The antibody covered a patch of strands, loops and helices on a nitroreductase family deazaflavin-dependent oxidoreductase from Amycolatopsis. All structures were generated by modelling, and the effects on binding were predicted from those interfaces, not measured.

Target: MIFLTTTGARTGKKHRVTLGALDIDGRLVVVASAMGSPKHPAWYHNLRHNPLVTVETEAETFEAEAVLPPDRDELFAAVVEREPGFADYQARTTRVLPVVELRRLDG

Starting Fv: VH: QVQLQESGPGLVAPSQSLSITCTVSGFSLTSYDVNWVRQPPGKGLEWLGMIRTRGRTSYNSALKSRLSISKDNSKSQVFLKMNSLHTDDTARYYCARADDPFMVYWGQGTTLTVSS VL: DIVLTQSPASLSASVGETVTITCRASGNVDENFAWYQQKQGKSPQLLVYSVNFLLDGVPSRFSGSGSGTQYSLKINSLQPEDFGSYYCQHHYRYTRTFGGGTKLEIK

Modelled complex:
Amino acid sequence: MIFLTTTGARTGKKHRVTLGALDIDGRLVVVASAMGSPKHPAWYHNLRHNPLVTVETEAETFEAEAVLPPDRDELFAAVVEREPGFADYQARTTRVLPVVELRRLDG
Amino acid sequence: QVQLQESGPGLVAPSQSLSITCTVSGFSLTSYDVNWVRQPPGKGLEWLGMIRTRGRTSYNSALKSRLSISKDNSKSQVFLKMNSLHTDDTARYYCARADDPFMVYWGQGTTLTVSS
Amino acid sequence: DIVLTQSPASLSASVGETVTITCRASGNVDENFAWYQQKQGKSPQLLVYSVNFLLDGVPSRFSGSGSGTQYSLKINSLQPEDFGSYYCQHHYRYTRTFGGGTKLEIK
Repeated sequence: MIFLTTTGARTGKKHRVTLGALDIDGRLVVVASAMGSPKHPAWYHNLRHNPLVTVETEAETFEAEAVLPPDRDELFAAVVEREPGFADYQARTTRVLPVVELRRLDG
Repeated sequence: QVQLQESGPGLVAPSQSLSITCTVSGFSLTSYDVNWVRQPPGKGLEWLGMIRTRGRTSYNSALKSRLSISKDNSKSQVFLKMNSLHTDDTARYYCARADDPFMVYWGQGTTLTVSS
Repeated sequence: DIVLTQSPASLSASVGETVTITCRASGNVDENFAWYQQKQGKSPQLLVYSVNFLLDGVPSRFSGSGSGTQYSLKINSLQPEDFGSYYCQHHYRYTRTFGGGTKLEIK
């Protein structure tokens, strides 16, 4: 799990959210599943507006760019292989669950 | 298909130690965190702690000195240990799987009575 | 740890009434907030997650709202099956805390 800080799309205020995260071949990945809800979670909308985020793991805190990778489908398949429950979340909704890669910015 | 089942001693004397086992099925302990929650008779829910997929633990700060959570991934078991029991530790003890970070699947709980 | 102050502790209402349960956090918990329902003699069940998302199968008469430190659960048109106890919960960072609970009794 990680703690993600995003900037509110309307307010400009910082929001912190506790999320499950996966390391897929060195890529830090979060899925905007909201457990299969028909709506995207607020943190996804925030990072679409401002992709600069702060990531806190057990080991460190760093700045990152939130990216929607072009290989989303392959990445989601890898997520499902690790955590099959994501296939169930996808089946509950018609929205394509966004897969977000958090790319470290070296300062 | 996801199931959690708690088992424990039922009755324990004060000052002794508690050991409760949560046996899980339908998922891997390497993929989901497990939480422990207790409920004294007629009272509310109290979170005790959790063990994460890679084995790190977090505890309720008020109880941390008396709690230990561990697991055996190969046996699909999570263990709660509590030392220096008081009569106030009388409660129903639950384990629950977290679907990051929400406790979606719960066991039925097991009752512990701490009495002389 | 963040403390959740839940009110009222007990509530008696008739079928068809609208009720509101409130929860105040001692620190900002943002989206890291959930409501659980517990019917007599049963295990708790997740009801609302991420402030205002309903778990699949939860009737639309339930709604969650709030931000920062102030949160509410509203039940419109109360039904007999809504009898039981309700708990707010935060999951900010590595700890969790439940509110003291609200016992909802149907007249």

Numbering runs sequentially along each chain, not by an antibody scheme. At the start, the light chain lay across the target's strand residues Phe3 and Arg16 to Thr18 and reached its Ala34 to Lys39 loop. Heavy-chain contacts included target Met1, Glu58, Met35 and Tyr89. Each mutant was made from and compared with the template, the best design so far.

## Mutant 1

The binder was modified through heavy-chain Arg56Lys with light-chain Asn32Ser and Arg93Phe, and its predicted affinity fell sharply. Arg56 had formed a salt bridge with target Glu58, and Arg93 with target Glu56. Asn32 had hydrogen-bonded to the target backbone at Arg16 and Thr18. The mutant could not be placed reliably, and no single swap could be blamed.

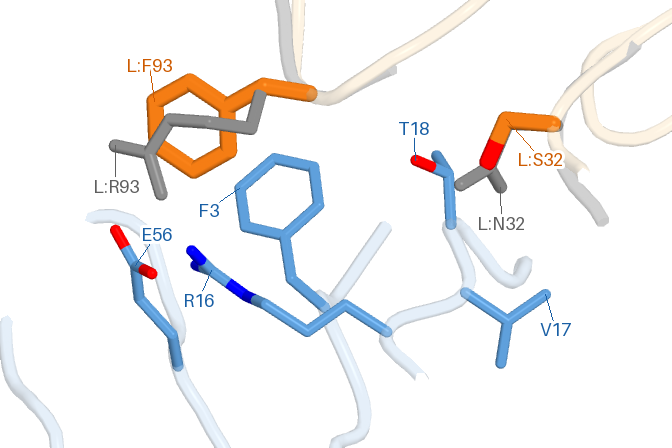
Light-chain Arg93Phe and Asn32Ser, laid onto the earlier pose near target Phe3, Arg16, Thr18 and Glu56, with old side chains gray, new ones orange and target residues blue. Only one of the repeated predictions is pictured each time, with dashes for its possible hydrogen bonds; the text counts only contacts that most of the models share.

## Mutant 2

Predicted affinity for the heavy-chain Arg56Lys, light-chain Asn32Ser variant went far down. The pose was again uncertain, so these swaps were damaging even with Arg93 intact. Lysine keeps the charge but offers target Glu58 fewer hydrogen-bonding options, while serine has less reach toward the target strand than asparagine. Either could have mattered.

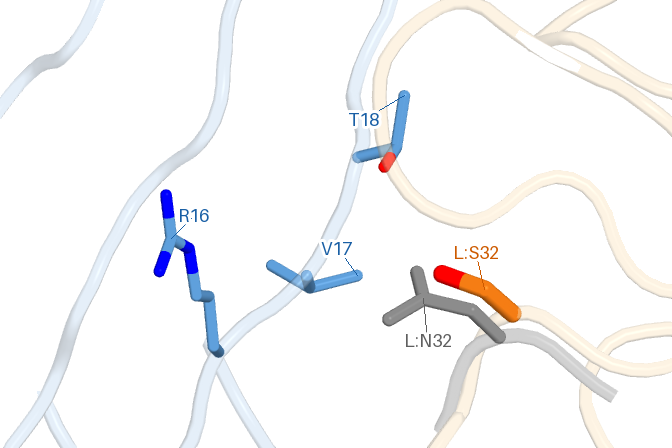
Light-chain Asn32Ser beside target Arg16, Val17 and Thr18.

## Mutant 3

This mutant carried light-chain His91Phe, Tyr92Asn and Arg93Pro; predicted binding was greatly diminished. In this stretch of CDR-L3, the backbones of His91 and Arg93 had hydrogen-bonded to target Thr18, and Tyr92 had leaned on target Arg16. No dependable pose emerged. Proline restricts the backbone and lacks an amide hydrogen, so it may have distorted the loop, but it was not tested alone.

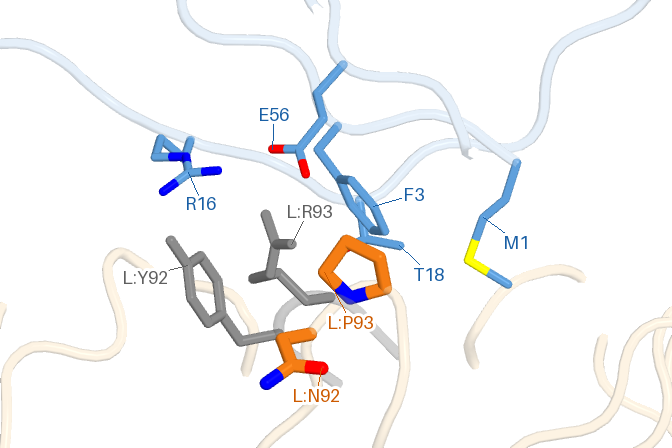
Light-chain Arg93Pro and Tyr92Asn, laid onto the earlier pose near target Phe3, Arg16, Thr18 and Glu56.

## Mutant 4

In the modelling, light-chain Asp30Gly appeared to compromise binding severely. Asp30, in CDR-L1, had hydrogen-bonded to the backbone of target Arg16. Glycine has no side chain for that job, and the complex no longer settled convincingly. The starting pose seemed to depend on this hold.

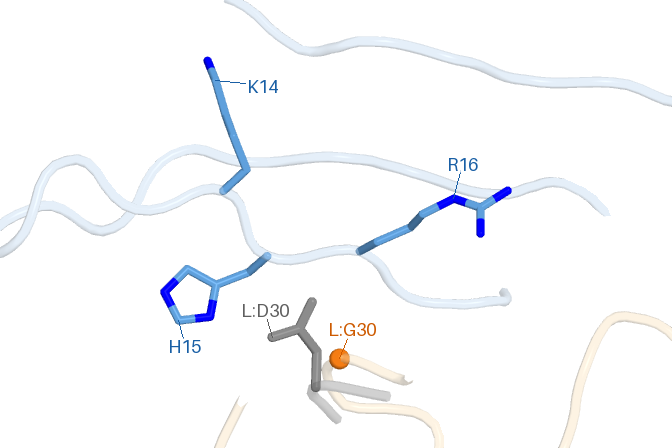
Light-chain Asp30Gly beside target Lys14, His15 and Arg16.

## Mutant 5

Summary for light-chain Tyr94Arg: a large predicted setback. The CDR-L3 tyrosine had rested against target Phe3 and Glu58. Arginine might have paired with the glutamate, but no trustworthy pose was found. The flat ring probably suited this spot better than a flexible, charged chain.

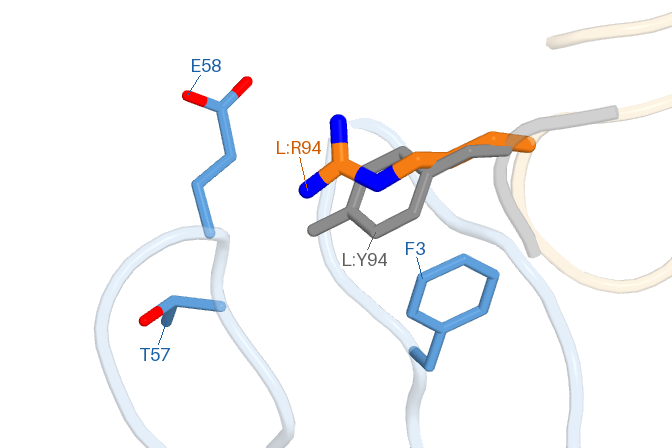
Light-chain Tyr94Arg beside target Phe3, Thr57 and Glu58.

## Mutant 6

Heavy-chain Tyr32Gln and Arg52Tyr went in with light-chain His91Thr, and predicted affinity dropped steeply. Tyr32 had only grazed target Gly85, Arg52 had touched target Met1 and formed a salt bridge with Glu58, and the His91 backbone had bonded to target Thr18. The mutant's placement was unresolved. Losing the salt bridge was one plausible cause among the three changes.

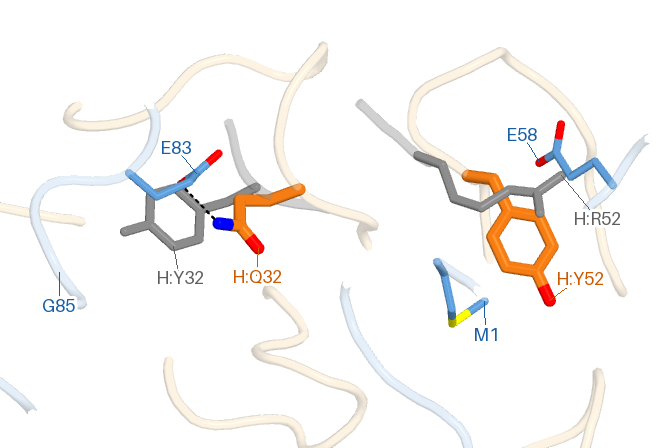
Heavy-chain Arg52Tyr and Tyr32Gln with target Met1, Glu58, Glu83 and Gly85.

## Mutant 7

Predicted affinity for the light-chain Tyr92Gln variant went down heavily, and the model could not position it with confidence. Tyr92 had both lain against target Arg16 and hydrogen-bonded to it. Glutamine can form hydrogen bonds but has no ring, which suggested that aromatic surface mattered here. The starting design was still the template.

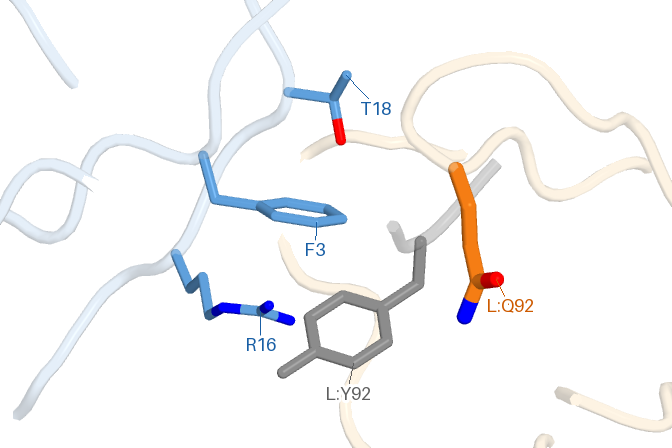
Light-chain Tyr92Gln beside target Phe3, Arg16 and Thr18.

## Mutant 8

This mutant combined heavy-chain Pro101Leu with light-chain Asn52Asp and Arg93Phe; predicted binding was enhanced. Pro101, in CDR-H3, had just brushed target Thr18, whereas leucine pressed against both Met1 and Thr18. Phe93 gave up the salt bridge to target Glu56 but also removed a positive charge near target Arg16, and its ring nestled among target Met1, Ile2, Phe3, Thr57 and Glu58. Light-chain position 52 had no lasting contact before or after.

The pose shifted. Heavy-chain Tyr32 now lay against target Gly85 and Tyr89 and hydrogen-bonded to Asp88, while heavy-chain Arg52 and Arg56 lost their bridges to target Glu58. Added hydrophobic contact probably outweighed the lost charge pairs, though no swap was isolated. All three were carried into the new template.

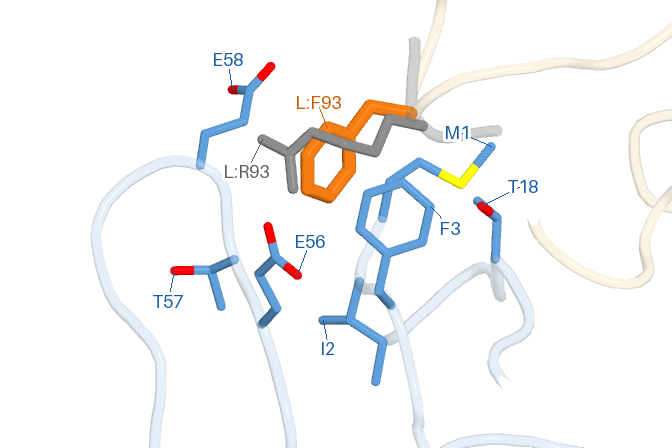
Light-chain Arg93Phe, with the old binder laid onto the new pose, among target Met1, Ile2, Phe3, Glu56 and Glu58.

## Mutant 9

Heavy-chain Arg54Asp with light-chain Asn28Val and Phe93Leu appeared to weaken binding in the model. Asp54 removed a like-charge approach to target Arg82 but found no stable partner, and Val28 lost a faint contact with target Arg16. Leu93 kept target Phe3 and made a backbone hydrogen bond to Thr18, but no longer reached Met1, Ile2, Thr57 or Glu58. That smaller footprint was the likeliest cause, although the other swaps may have contributed.

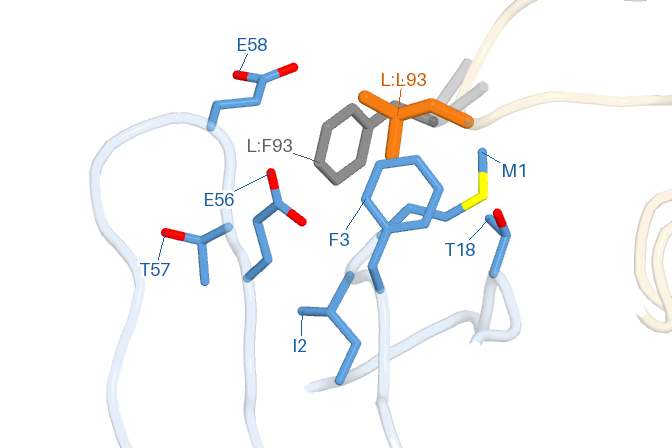
Light-chain Phe93Leu among target Met1, Ile2, Phe3, Thr18, Thr57 and Glu58.

## Mutant 10

Summary for light-chain Leu55Ile: a roughly neutral change in predicted binding. Both side chains only skimmed target Met35 from CDR-L2, so moving the branch point apparently mattered little. The template kept leucine.

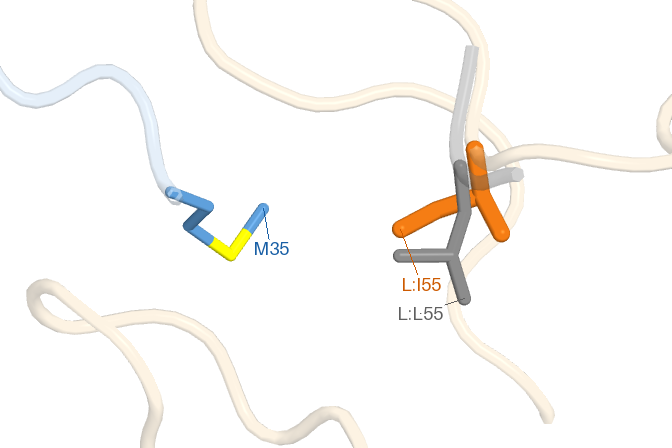
Light-chain Leu55Ile beside target Met35.

## Mutant 11

The binder was modified through heavy-chain Arg52Lys and light-chain Asn32Ser, and its predicted affinity rose. In the shifted pose, neither arginine nor lysine at 52 held a persistent contact. Ser32 kept the hydrogen bond to the backbone of target Thr18 but no longer touched Val17. Elsewhere, heavy-chain Arg56 regained its salt bridge with target Glu58, and light-chain Asp30 gained contact with target Arg16.

These indirect changes may explain the rise. The earlier losses involving Asn32Ser had come on the starting design and always alongside heavy-chain Arg56Lys. Both of this mutant's swaps joined the template.

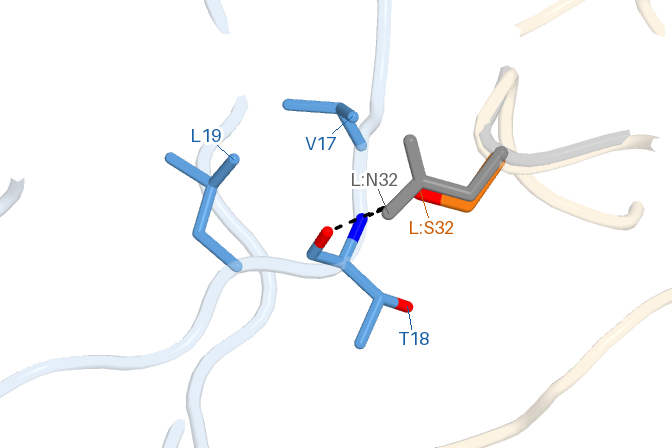
Light-chain Asn32Ser beside target Val17, Thr18 and Leu19.

## Mutant 12

Predicted affinity for the light-chain Asp30Gly variant went far up. In this template, Asp30 had sat against target Phe3, Arg16, Val17 and Thr18, hydrogen-bonding to Thr18. Glycine kept only a glancing contact with Arg16, but other residues gained: light-chain Glu31 met target Val17, light-chain Tyr92 hydrogen-bonded to target Glu56, and heavy-chain Leu101 reached target Leu19. Glu31 lost its packing against target His15, and light-chain Tyr94 lost a hydrogen bond to the backbone of target Met1.

The same swap had been very costly in Mutant 4. Plausibly, an aspartate that anchored the starting pose had become a crowded, partly buried charge after the shift. This mutant became the template.

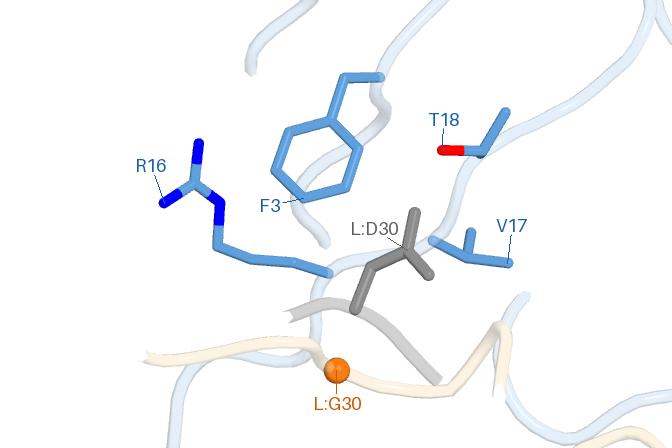
Light-chain Asp30Gly beside target Phe3, Arg16, Val17 and Thr18.

## Mutant 13

This mutant carried heavy-chain Arg97Tyr; predicted binding was strongly diminished. Arg97 had sat near the like-charged target Arg92, yet removing that repulsion left no credible pose. The contacts did not explain this. Arg97 lies at the base of CDR-H3 and may have supported the loop's shape.

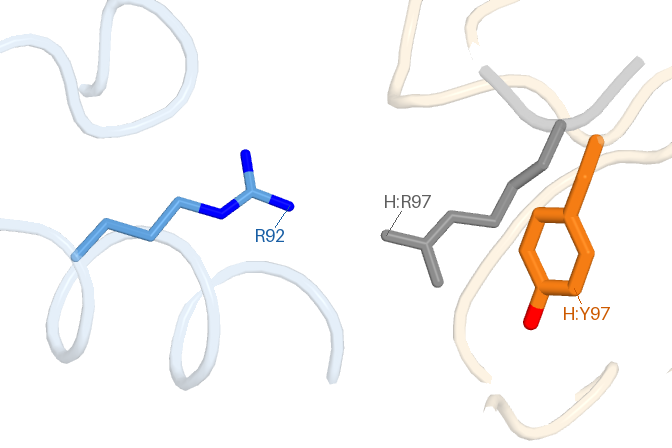
Heavy-chain Arg97Tyr beside target Arg92.

## Mutant 14

By prediction, light-chain Tyr49Arg with Tyr92Phe appeared to compromise binding badly. Framework Tyr49 had hydrogen-bonded to the backbone of target Ala34 and rested on Met35, whereas arginine made only marginal contact with that loop. Phe92 still touched target Phe3 but lacked the hydroxyl that had bonded to Glu56.

Light-chain Ser32 gained a hydrogen bond to target Thr18, but light-chain Phe53 lost target Ser37 and Lys39, and heavy-chain Leu101 lost target Leu19. Each tyrosine had supplied both a ring and a hydrogen bond, so either swap could have driven the fall.

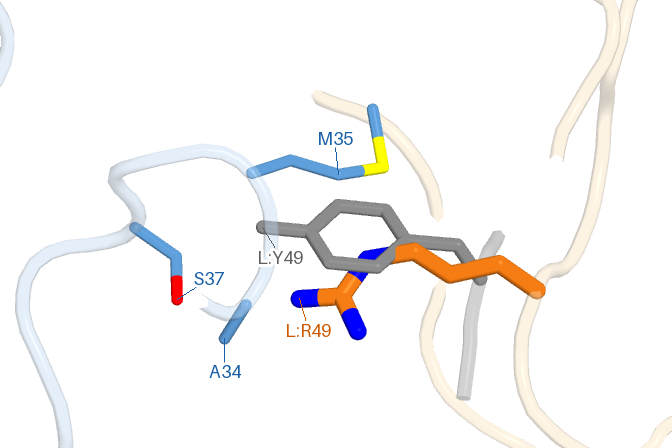
Light-chain Tyr49Arg beside target Ala34, Met35 and Ser37.

## Mutant 15

Summary for heavy-chain Tyr32Trp with Asp100Trp: a major predicted setback. Tyr32 had engaged target Gly85, Asp88 and Tyr89. Asp100, in CDR-H3, had hydrogen-bonded to target Ser33, to the backbone of Ala34 and Met35, and through its own backbone to Tyr89. No well-defined complex remained. Tryptophan was probably too bulky for the aspartate's site and could not accept its side-chain hydrogen bonds, though the swaps were not separated.

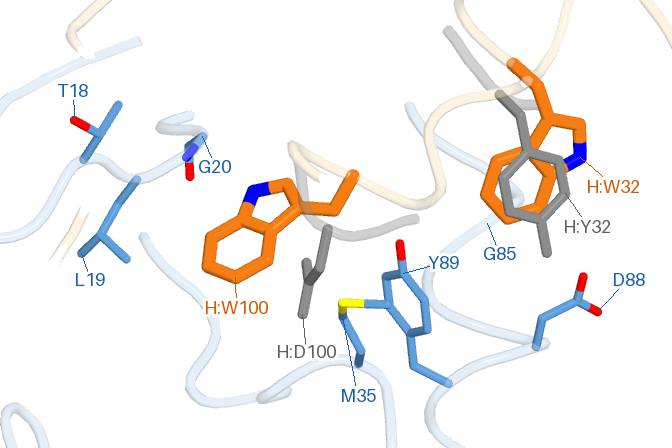
Heavy-chain Asp100Trp and Tyr32Trp near target Thr18, Met35, Gly85, Asp88 and Tyr89.

## The final template

Mutant 12 was the best design overall, with a confidently modelled interface and predicted binding far better than at the start. It carried heavy-chain Arg52Lys and Pro101Leu, and light-chain Asp30Gly, Asn32Ser, Asn52Asp and Arg93Phe.

Final Fv: VH: QVQLQESGPGLVAPSQSLSITCTVSGFSLTSYDVNWVRQPPGKGLEWLGMIKTRGRTSYNSALKSRLSISKDNSKSQVFLKMNSLHTDDTARYYCARADDLFMVYWGQGTTLTVSS VL: DIVLTQSPASLSASVGETVTITCRASGNVGESFAWYQQKQGKSPQLLVYSVDFLLDGVPSRFSGSGSGTQYSLKINSLQPEDFGSYYCQHHYFYTRTFGGGTKLEIK

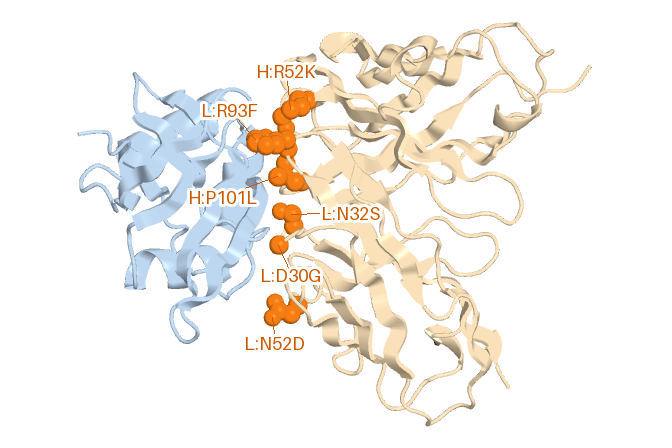
The whole final complex, with the target pale blue, the binder pale orange and side chains that differ from the start as orange spheres.

## What the target wanted

The predictions favored hydrophobic and aromatic cover around the target's N-terminus. Light-chain Phe93 spanned target Met1 to Phe3 and Glu56 to Glu58, flanked by Tyr92 and Tyr94, while heavy-chain Leu101 covered target Met1, Thr18 and Leu19. Along target Arg16 to Thr18, they favored small residues, light-chain Gly30 and Ser32, but only once the pose had shifted.

The best model also relied on well-placed polar groups. Heavy-chain Asp100 and light-chain Tyr49 held the backbone of the target's Ala34 and Met35 loop, and heavy-chain Tyr32 met target Asp88 and Tyr89. Salt bridges joined heavy-chain Arg56 to target Glu58 and heavy-chain Asp99 to target Arg92.

Single swaps argued against putting glutamine at light-chain 92 or arginine at light-chain 94 in the starting pose, and against tyrosine in place of heavy-chain Arg97 in the final one. Combined swaps suggested, less firmly, avoiding proline or leucine at light-chain 93, arginine at light-chain 49 and tryptophan at heavy-chain 32 and 100. Since light-chain Asp30Gly reversed its predicted effect between templates, the results favored judging each side chain in the current pose.